# Mutating an antibody Fv against a Bacillaceae group-specific protein

The target is a group-specific protein from Bacillaceae, possibly a single domain of it.

Target sequence: MRFDEQPVTVDENVNVFAAIPEDGTVIGTATQEELQMAQELECRHLAHMRLMDSNIQIQGASYKELLQEYLEFETKSAEFWKAIYKRLDVPWEWILRIDLAHGYIYVINPFDDEVID

Starting Fv, with heavy and light chains each numbered sequentially: VH: DVQLQESGPSLVKPSQTLSLTCSVTGDSIEYGSWSWIRKFPGNRLEYMGYVNERGKSRYNPSLKSRISITRDTSKNQYYLDLNSVTTEDTATYYCANGSFDYWGQGTLVTVSA VL: DIVLTQSPATLSVTPGNSVSLSCRASQSVGKLLHWYQQKSHESPRLLIKFASTLVSGIPSRFSGSGSGTDFTLSINSVETEDFGMYFCQQSIRQPYTFGGGTKLEIK

Predicted starting complex, target first:
């Protein structure tokens, strides 16, 4: 049966990059809950980066526990963004970010001349 | 409490440059994008362009050879210059923030000999 | 440029009745379509953003729906302060474009 599923690739690659809006285009606003979660996830991300860049000893914690917390962070972050993409009904190919100060959700377009450095 | 206010001449002669200032209070123009929009007689709205938080501008292609949008972050102001105006540029000019939830009151500019 | 066609051009309504205003795009704009109200001698006022999100401070009698090319602004039980011009605007492609407007007037 799986070999009988010929790929019908009508418009398969048409929407991948041609439909990306201009860099910085706002496509939605984070809800209050989404903004709070985004701020929390950013704080946890910065904390992990500081621990990796420092020579701080972590008392009462093992390397395994630190890895588990990081994996939990990555999982929560992925679930958070998956929910955002679904709520906004946008293609998975778009790169989204949130302005943590104002809650704007905007697109990054790496093919825009301003963004390419 | 964000406020935008347009200022500049209300009468401009054909072939001259129309220059307008948008003064912003209650927010810093260092962040986000800042736009100009105009409304012609007969209620037609036209988006003119913006300047972004990196100071880079984008313009409506219909105006690209004549338009300049710039900013001065020390004065918290941004500017519209429209060169070589004609009577067809007579309109009410608005400044607005990037999300369009704050607009200036608008200023009518008449292009007439 | 993406053309936004609004209909009807003028809509006469008795206060208390409900109305719907149409905006059609020449190509898909996804949900990046916004609705504004403009009264005489005033600036445009954003009512609905992203097709259906009601802006804070806007009465709940306003609602928006649609995606792609067909969009509707609905006003449940029109009030006297609702009369004026209504515009749609897309933000998926530069240059941003506005519809030609619908005038809502008292019958």
């Amino acid at each position: 049966m799986r070999f009988d599923e010929q790929p019908v690739t009508v418009d398969e690659n048409v929407n991948v990059f041609a439909a990306i809006p201009e860099d910085g285009t706002v496509i939605g606003t984070a809800t209050q809950e989404e903004l709070q979660m985004a701020q929390e996830l950013e704080c946890r991300h910065l904390a992990h980066m500081r621990l990796m860049d420092s020579n701080i000893q972590i008392q009462g914690a093992s390397y395994k526990e630190l890895l588990q917390e990081y994996l939990e962070f990555e999982t929560k972050s992925a679930e958070f963004w998956k929910a955002i993409y679904k709520r906004l009904d946008v293609p998975w190919e778009w790169i989204l970010r949130i302005d943590l100060a104002h809650g704007y959700i905007y697109v990054i377009n790496p093919f825009d001349d301003e963004v390419i450095d | 409490d964000v406020q935008l206010q347009e200022s500049g001449p209300s009468l401009v002669k054909p072939s001259q440059t129309l220059s307008l200032t948008c003064s912003v209070t209650g927010d810093s123009i260092e962040y986000g994008s800042w736009s100009w929009i105009r409304k012609f007689p007969g209620n037609r709205l036209e988006y003119m362009g913006y300047v972004n938080e990196r100071g880079k501008s984008r313009y409506n292609p219909s105006l690209k050879s004549r338009i300049s949008i710039t900013r001065d972050t020390s004065k918290n102001q941004y500017y519209l210059d429209l060169n070589s105006v004609t009577t067809e540029d007579t309109a009410t000019y608005y400044c607005a923030n990037g999300s369009f939830d704050y607009w200036g009151q608008g200023t009518l500019v008449t292009v007439s000999a | 440029d993406i053309v936004l066609t609004q209909s009807p051009a003028t809509l006469s309504v008795t206060p208390g009745n409900s109305v719907s205003l149409s905006c059609r795009a020449s190509q898909s704009v996804g949900k990046l379509l916004h609705w504004y109200q403009q009264k005489s001698h005033e600036s445009p006022r954003l009512l609905i953003k992203f097709a259906s999100t009601l802006v804070s401070g806007i009465p709940s009698r306003f609602s928006g729906s649609g995606s792609g090319t067909d969009f509707t602004l609905s006003i449940n039980s029109v009030e006297t302060e609702d009369f004026g011009m209504y515009f749609c605007q897309q933000s998926i492609r530069q240059p941003y474009t506005f519809g030609g407007g619908t005038k809502l007037e008292i019958k």

Every structure and every effect on binding described here is a computational prediction, not a measurement.

## Round 1: light S91Y

Light S91, in CDR-L3, only grazes the target's T25. With S91Y in place, would the binder hold the target more firmly?

Prediction: No, less firmly. The variant cannot be placed reliably on the target, so we have no new contacts to read. Tyrosine may need more room than this position offers. The starting design remains our baseline.

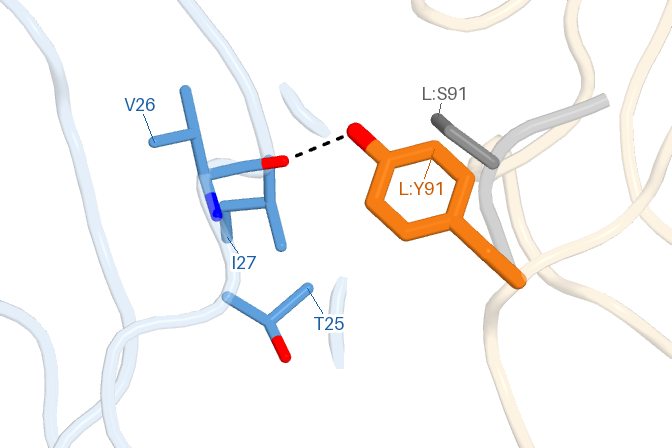
Light S91Y near target T25, V26 and I27, with the old side chain in gray, the new one in orange and target residues in blue. Throughout, dashed lines are the polar contacts of just the one model drawn; the text follows the consensus of the predictions, so the two can differ.

## Round 2: light L32F

Light L32, in CDR-L1, rests against I27 on a target strand. After L32F, does the Fv bind more or less avidly?

Prediction: Less avidly, it seems. No dependable binding arrangement emerges. Phenylalanine is hydrophobic like leucine, but its larger, rigid ring may fit poorly against I27. We keep leucine.

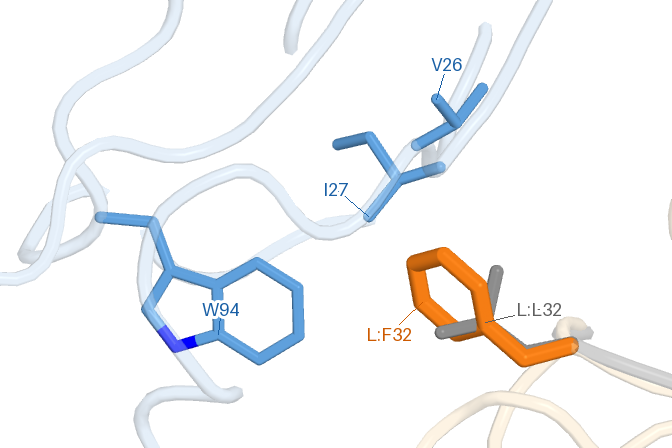
Light L32F, laid onto the earlier design's pose, with target V26, I27 and W94.

## Round 3: light F50L

Light F50, in CDR-L2, lies across the target's V26, I27 and G28. How does F50L compare with the baseline?

Prediction: It probably underperforms, and its position on the target becomes uncertain. Glycine has no side chain, so G28 plausibly offers a flat surface that a ring covers better than a branched leucine can. Phenylalanine stays.

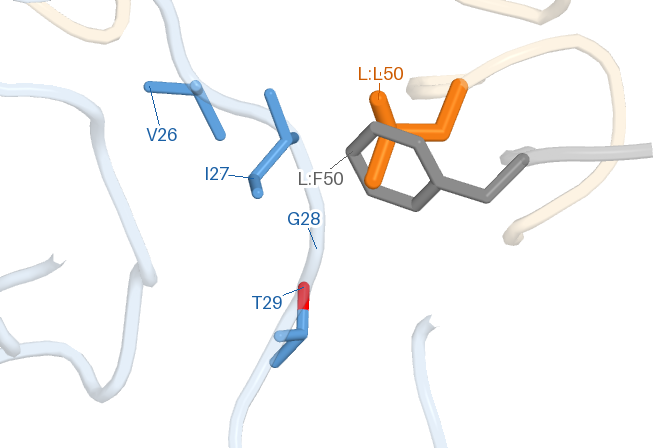
Light F50L beside target V26, I27, G28 and T29.

## Round 4: light L32V

Light L32 still leans on the target's I27. Up, down or flat: what does L32V do to binding?

Prediction: Up, by a large margin. Valine keeps the I27 contact, and others appear: light K31 meets target L88, light I92 meets P21, and heavy R58 forms a salt bridge with E114. Since phenylalanine fared worse here, a reasonable inference is that a compact side chain lets the whole Fv settle more snugly. L32V enters the baseline.

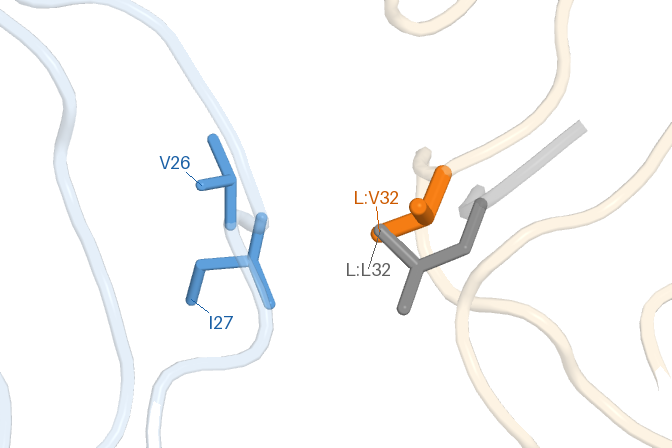
Light L32V beside target V26 and I27.

## Round 5: light F50M

In this baseline, light F50 still covers target V26, I27 and G28. Would F50M give a firmer hold?

Prediction: No, a far weaker one, with no trustworthy placement on the target. Methionine is hydrophobic and flexible, but like leucine it lacks a flat face, which suggests that shape matters here. We discard the mutation.

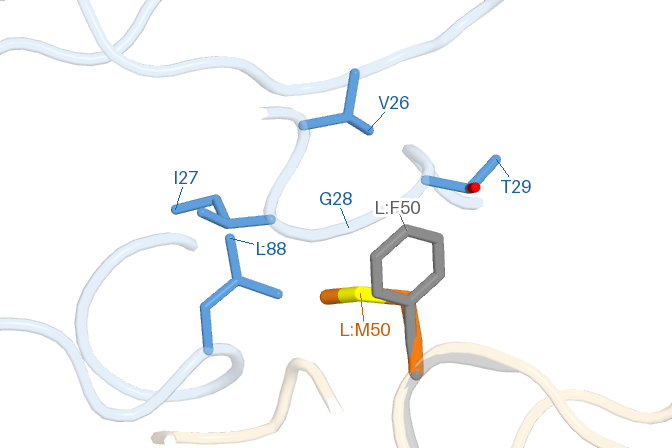
Light F50M, laid onto the earlier design's pose, with target V26, I27, G28, T29 and L88.

## Round 6: light R93Y

Light R93, in CDR-L3, touches the target's A19 and hydrogen-bonds to its backbone. Is binding more or less avid after R93Y?

Prediction: More avid, it seems. Tyrosine preserves both interactions with A19 and also lies against P21. Elsewhere, light K31 gains a hydrogen bond to the backbone of target R87 and light I92 reaches F17, while heavy Y50 loses its close packing with E22. Aromatic rings sit well on proline, so tyrosine likely suits this nonpolar loop better than a charged arginine. The baseline is now light L32V/R93Y.

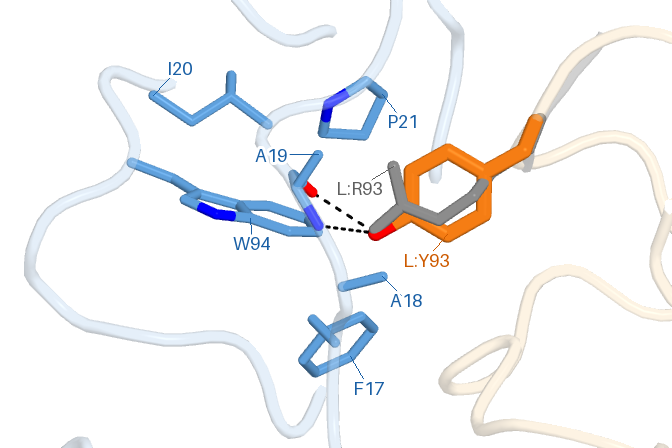
Light R93Y with target F17, A18, A19, I20, P21 and W94.

## Round 7: light I92T

Light I92, also in CDR-L3, nestles among the target's F17, P21 and W94. How does I92T measure up against the baseline?

Prediction: It probably falls far short, and the complex can no longer be modelled with confidence. Threonine is branched like isoleucine, but it is smaller and carries a hydroxyl. It probably sacrifices hydrophobic contact while putting a polar group among nonpolar rings. Isoleucine stays.

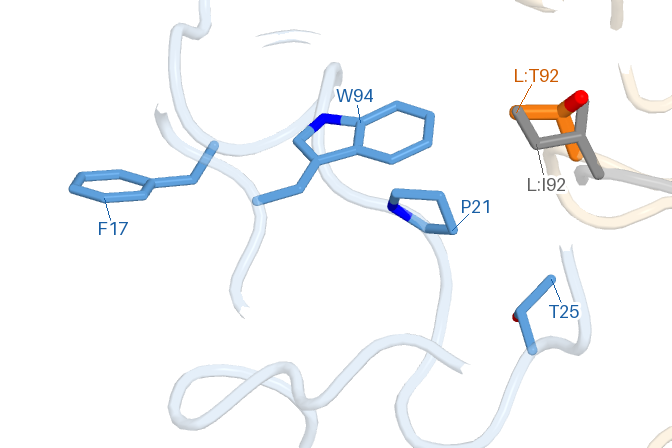
Light I92T with target F17, P21, T25 and W94.

## Round 8: light G30S

Light G30, in CDR-L1, makes only faint contact with the target's F17. Does G30S send binding up, down or leave it flat?

Prediction: Flat. Serine brushes target L88, D89 and V90, while light I92 loses its contact with F17. The position evidently tolerates a side chain, but serine may be too small to bury useful surface. The baseline is unchanged.

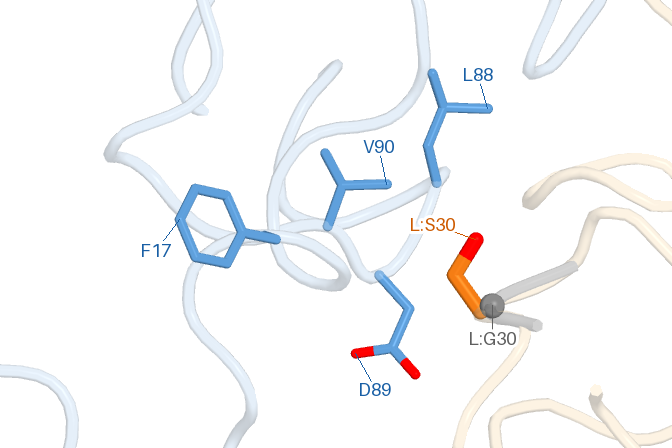
Light G30S near target F17, L88, D89 and V90.

## Round 9: light K31L

Light K31, in CDR-L1, hydrogen-bonds to the backbone of R87 in a target helix. With K31L, would the binder grip more firmly?

Prediction: No, about as firmly as before. Leucine cannot make that hydrogen bond and instead sits against target L88. The bond between light S67 and target D89 also disappears. The nonpolar gain may roughly offset the polar losses. We retain lysine.

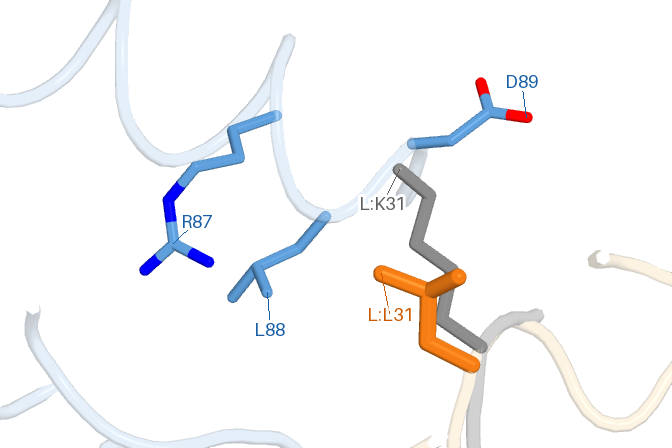
Light K31L beside target R87, L88 and D89.

## Round 10: heavy N52H

Heavy N52, in CDR-H2, only skims the target's E114 in the current baseline. After N52H, is binding more or less avid?

Prediction: Apparently neither. Histidine finds no lasting contact with the target. Asparagine was probably contributing little, so its removal costs little. The mutation is not carried forward.

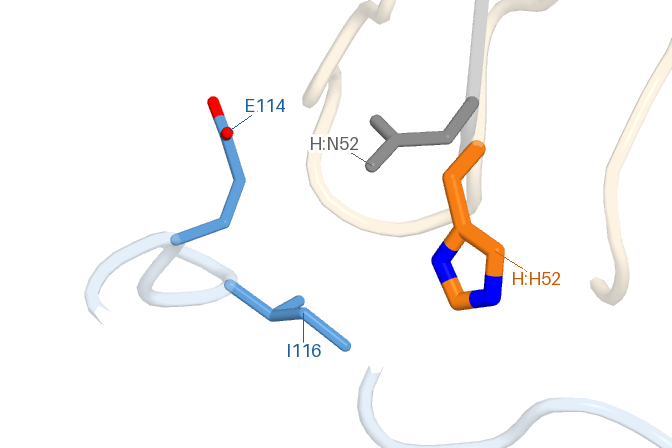
Heavy N52H near target E114 and I116.

## Round 11: light F50N

Light F50 continues to span target V26, I27 and G28. Where does F50N stand relative to the baseline?

Prediction: Probably below it. Asparagine makes only glancing contact with I27, G28 and T29. Light I92 also loses target W94, and light S67 loses its hydrogen bond to D89. A small polar amide likely cannot cover this surface, and with leucine and methionine also faring worse, the aromatic ring looks important. F50 stays.

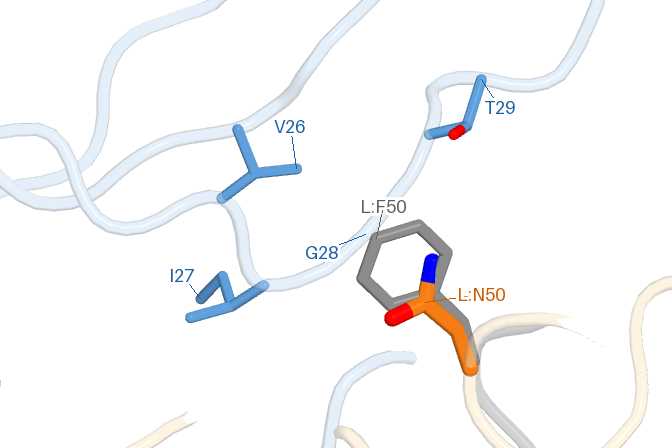
Light F50N beside target V26, I27, G28 and T29.

## Round 12: light G30Y

Light G30 is still just within reach of the target's F17. Up, down or flat: how does G30Y affect binding?

Prediction: Up. Tyrosine settles against target V90, P91 and W94, although light I92 loses F17 and light S67 loses its bond to D89. The ring appears to bury a hydrophobic patch that glycine and serine are too small to cover, outweighing those losses. The baseline becomes light G30Y/L32V/R93Y.

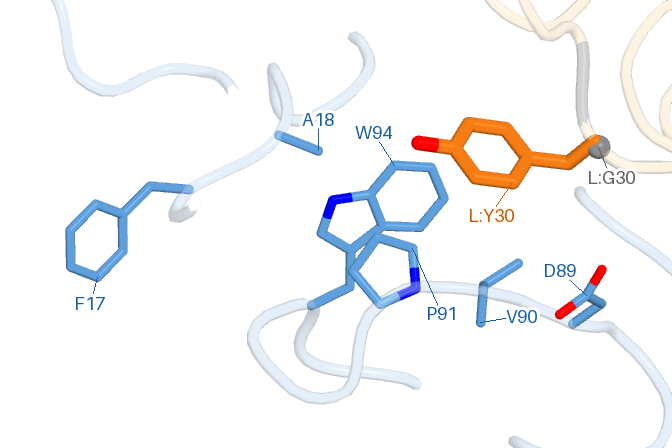
Light G30Y with target F17, A18, D89, V90, P91 and W94.

## Round 13: heavy N52L

In this baseline, heavy N52 hydrogen-bonds to the target's E114. Would N52L make the hold firmer?

Prediction: No, it stays about as firm. Leucine has no persistent partner on the target, while heavy K56 comes to rest against E114 and light Q94 gains a hydrogen bond to target E22. These may compensate, but histidine was also neutral, so perhaps the position simply matters little. We keep asparagine.

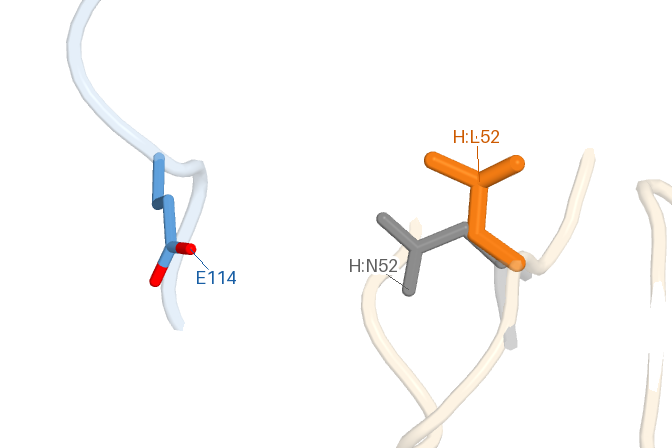
Heavy N52L near target E114.

## Round 14: heavy Y50F

Heavy Y50, in CDR-H2, hydrogen-bonds to the target's E22. Does the Fv bind more or less avidly after Y50F?

Prediction: Neither, it seems. Without the hydroxyl, the bond is gone and the ring only brushes E22. A hydrogen bond that water can readily replace often adds little, which may be the case here. Tyrosine remains in the baseline.

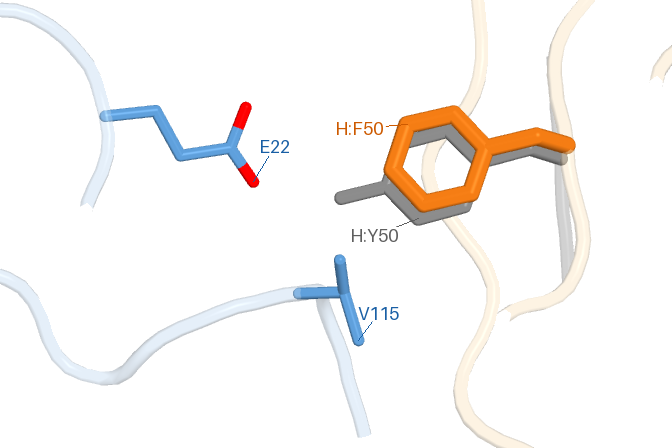
Heavy Y50F near target E22 and V115.

## Round 15: heavy R58S

Heavy R58, in CDR-H2, lies against the target's E22 and forms salt bridges with E22 and D112. How does R58S compare with the baseline?

Prediction: It probably matches it. Serine gives up the salt bridges and only grazes E22, while heavy K56 gains contact with target E114. The contacts do not readily explain so little change, though salt bridges exposed to water can be worth less than they look. We leave R58 in place.

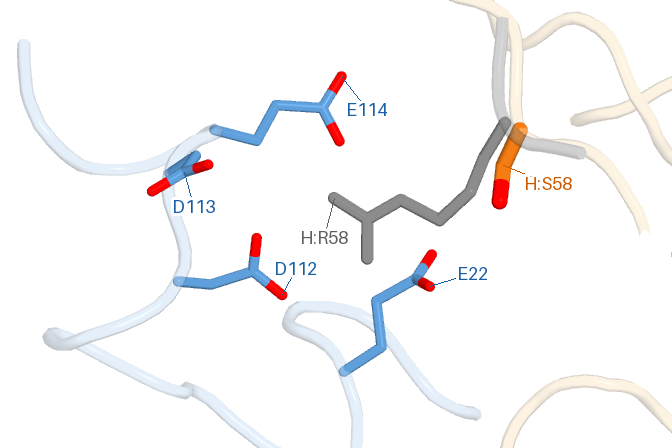
Heavy R58S with target E22, D112, D113 and E114.

## What this target wants from a binder

The best design overall carries light G30Y/L32V/R93Y and the original heavy chain. It is predicted to bind far better than the start, with a confidently modelled interface.

Final sequence: VH: DVQLQESGPSLVKPSQTLSLTCSVTGDSIEYGSWSWIRKFPGNRLEYMGYVNERGKSRYNPSLKSRISITRDTSKNQYYLDLNSVTTEDTATYYCANGSFDYWGQGTLVTVSA VL: DIVLTQSPATLSVTPGNSVSLSCRASQSVYKVLHWYQQKSHESPRLLIKFASTLVSGIPSRFSGSGSGTDFTLSINSVETEDFGMYFCQQSIYQPYTFGGGTKLEIK

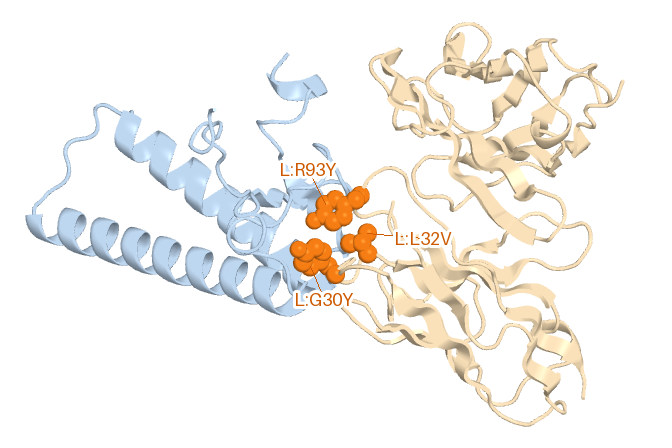
The whole final complex, with the target in pale blue, the binder in pale orange and the side chains that differ from the start as orange spheres.

The predictions favor well-fitted hydrophobic contacts from the light chain. Along the target's V26 to G28 stretch, they prefer an aromatic ring at light 50 and a compact valine at light 32, against I27. Light 92 needs a nonpolar side chain such as isoleucine against target P21 and W94. Tyrosine suits light 93, where it meets A19 and P21 and keeps a backbone hydrogen bond, and light 30, where it covers V90, P91 and W94.

The polar contacts look more forgiving. Heavy Y50, N52 and R58 engage the acidic target residues E22, D112 and E114, yet each can be replaced individually with little predicted effect, as can light K31. Heavy R54 also forms a salt bridge with E114 in the final design, but its importance is untested.

The mutations to avoid, by these predictions, are bulky rings at light 32 or 91, a small polar residue at light 92, and the loss of the ring at light 50, even to another hydrophobic side chain.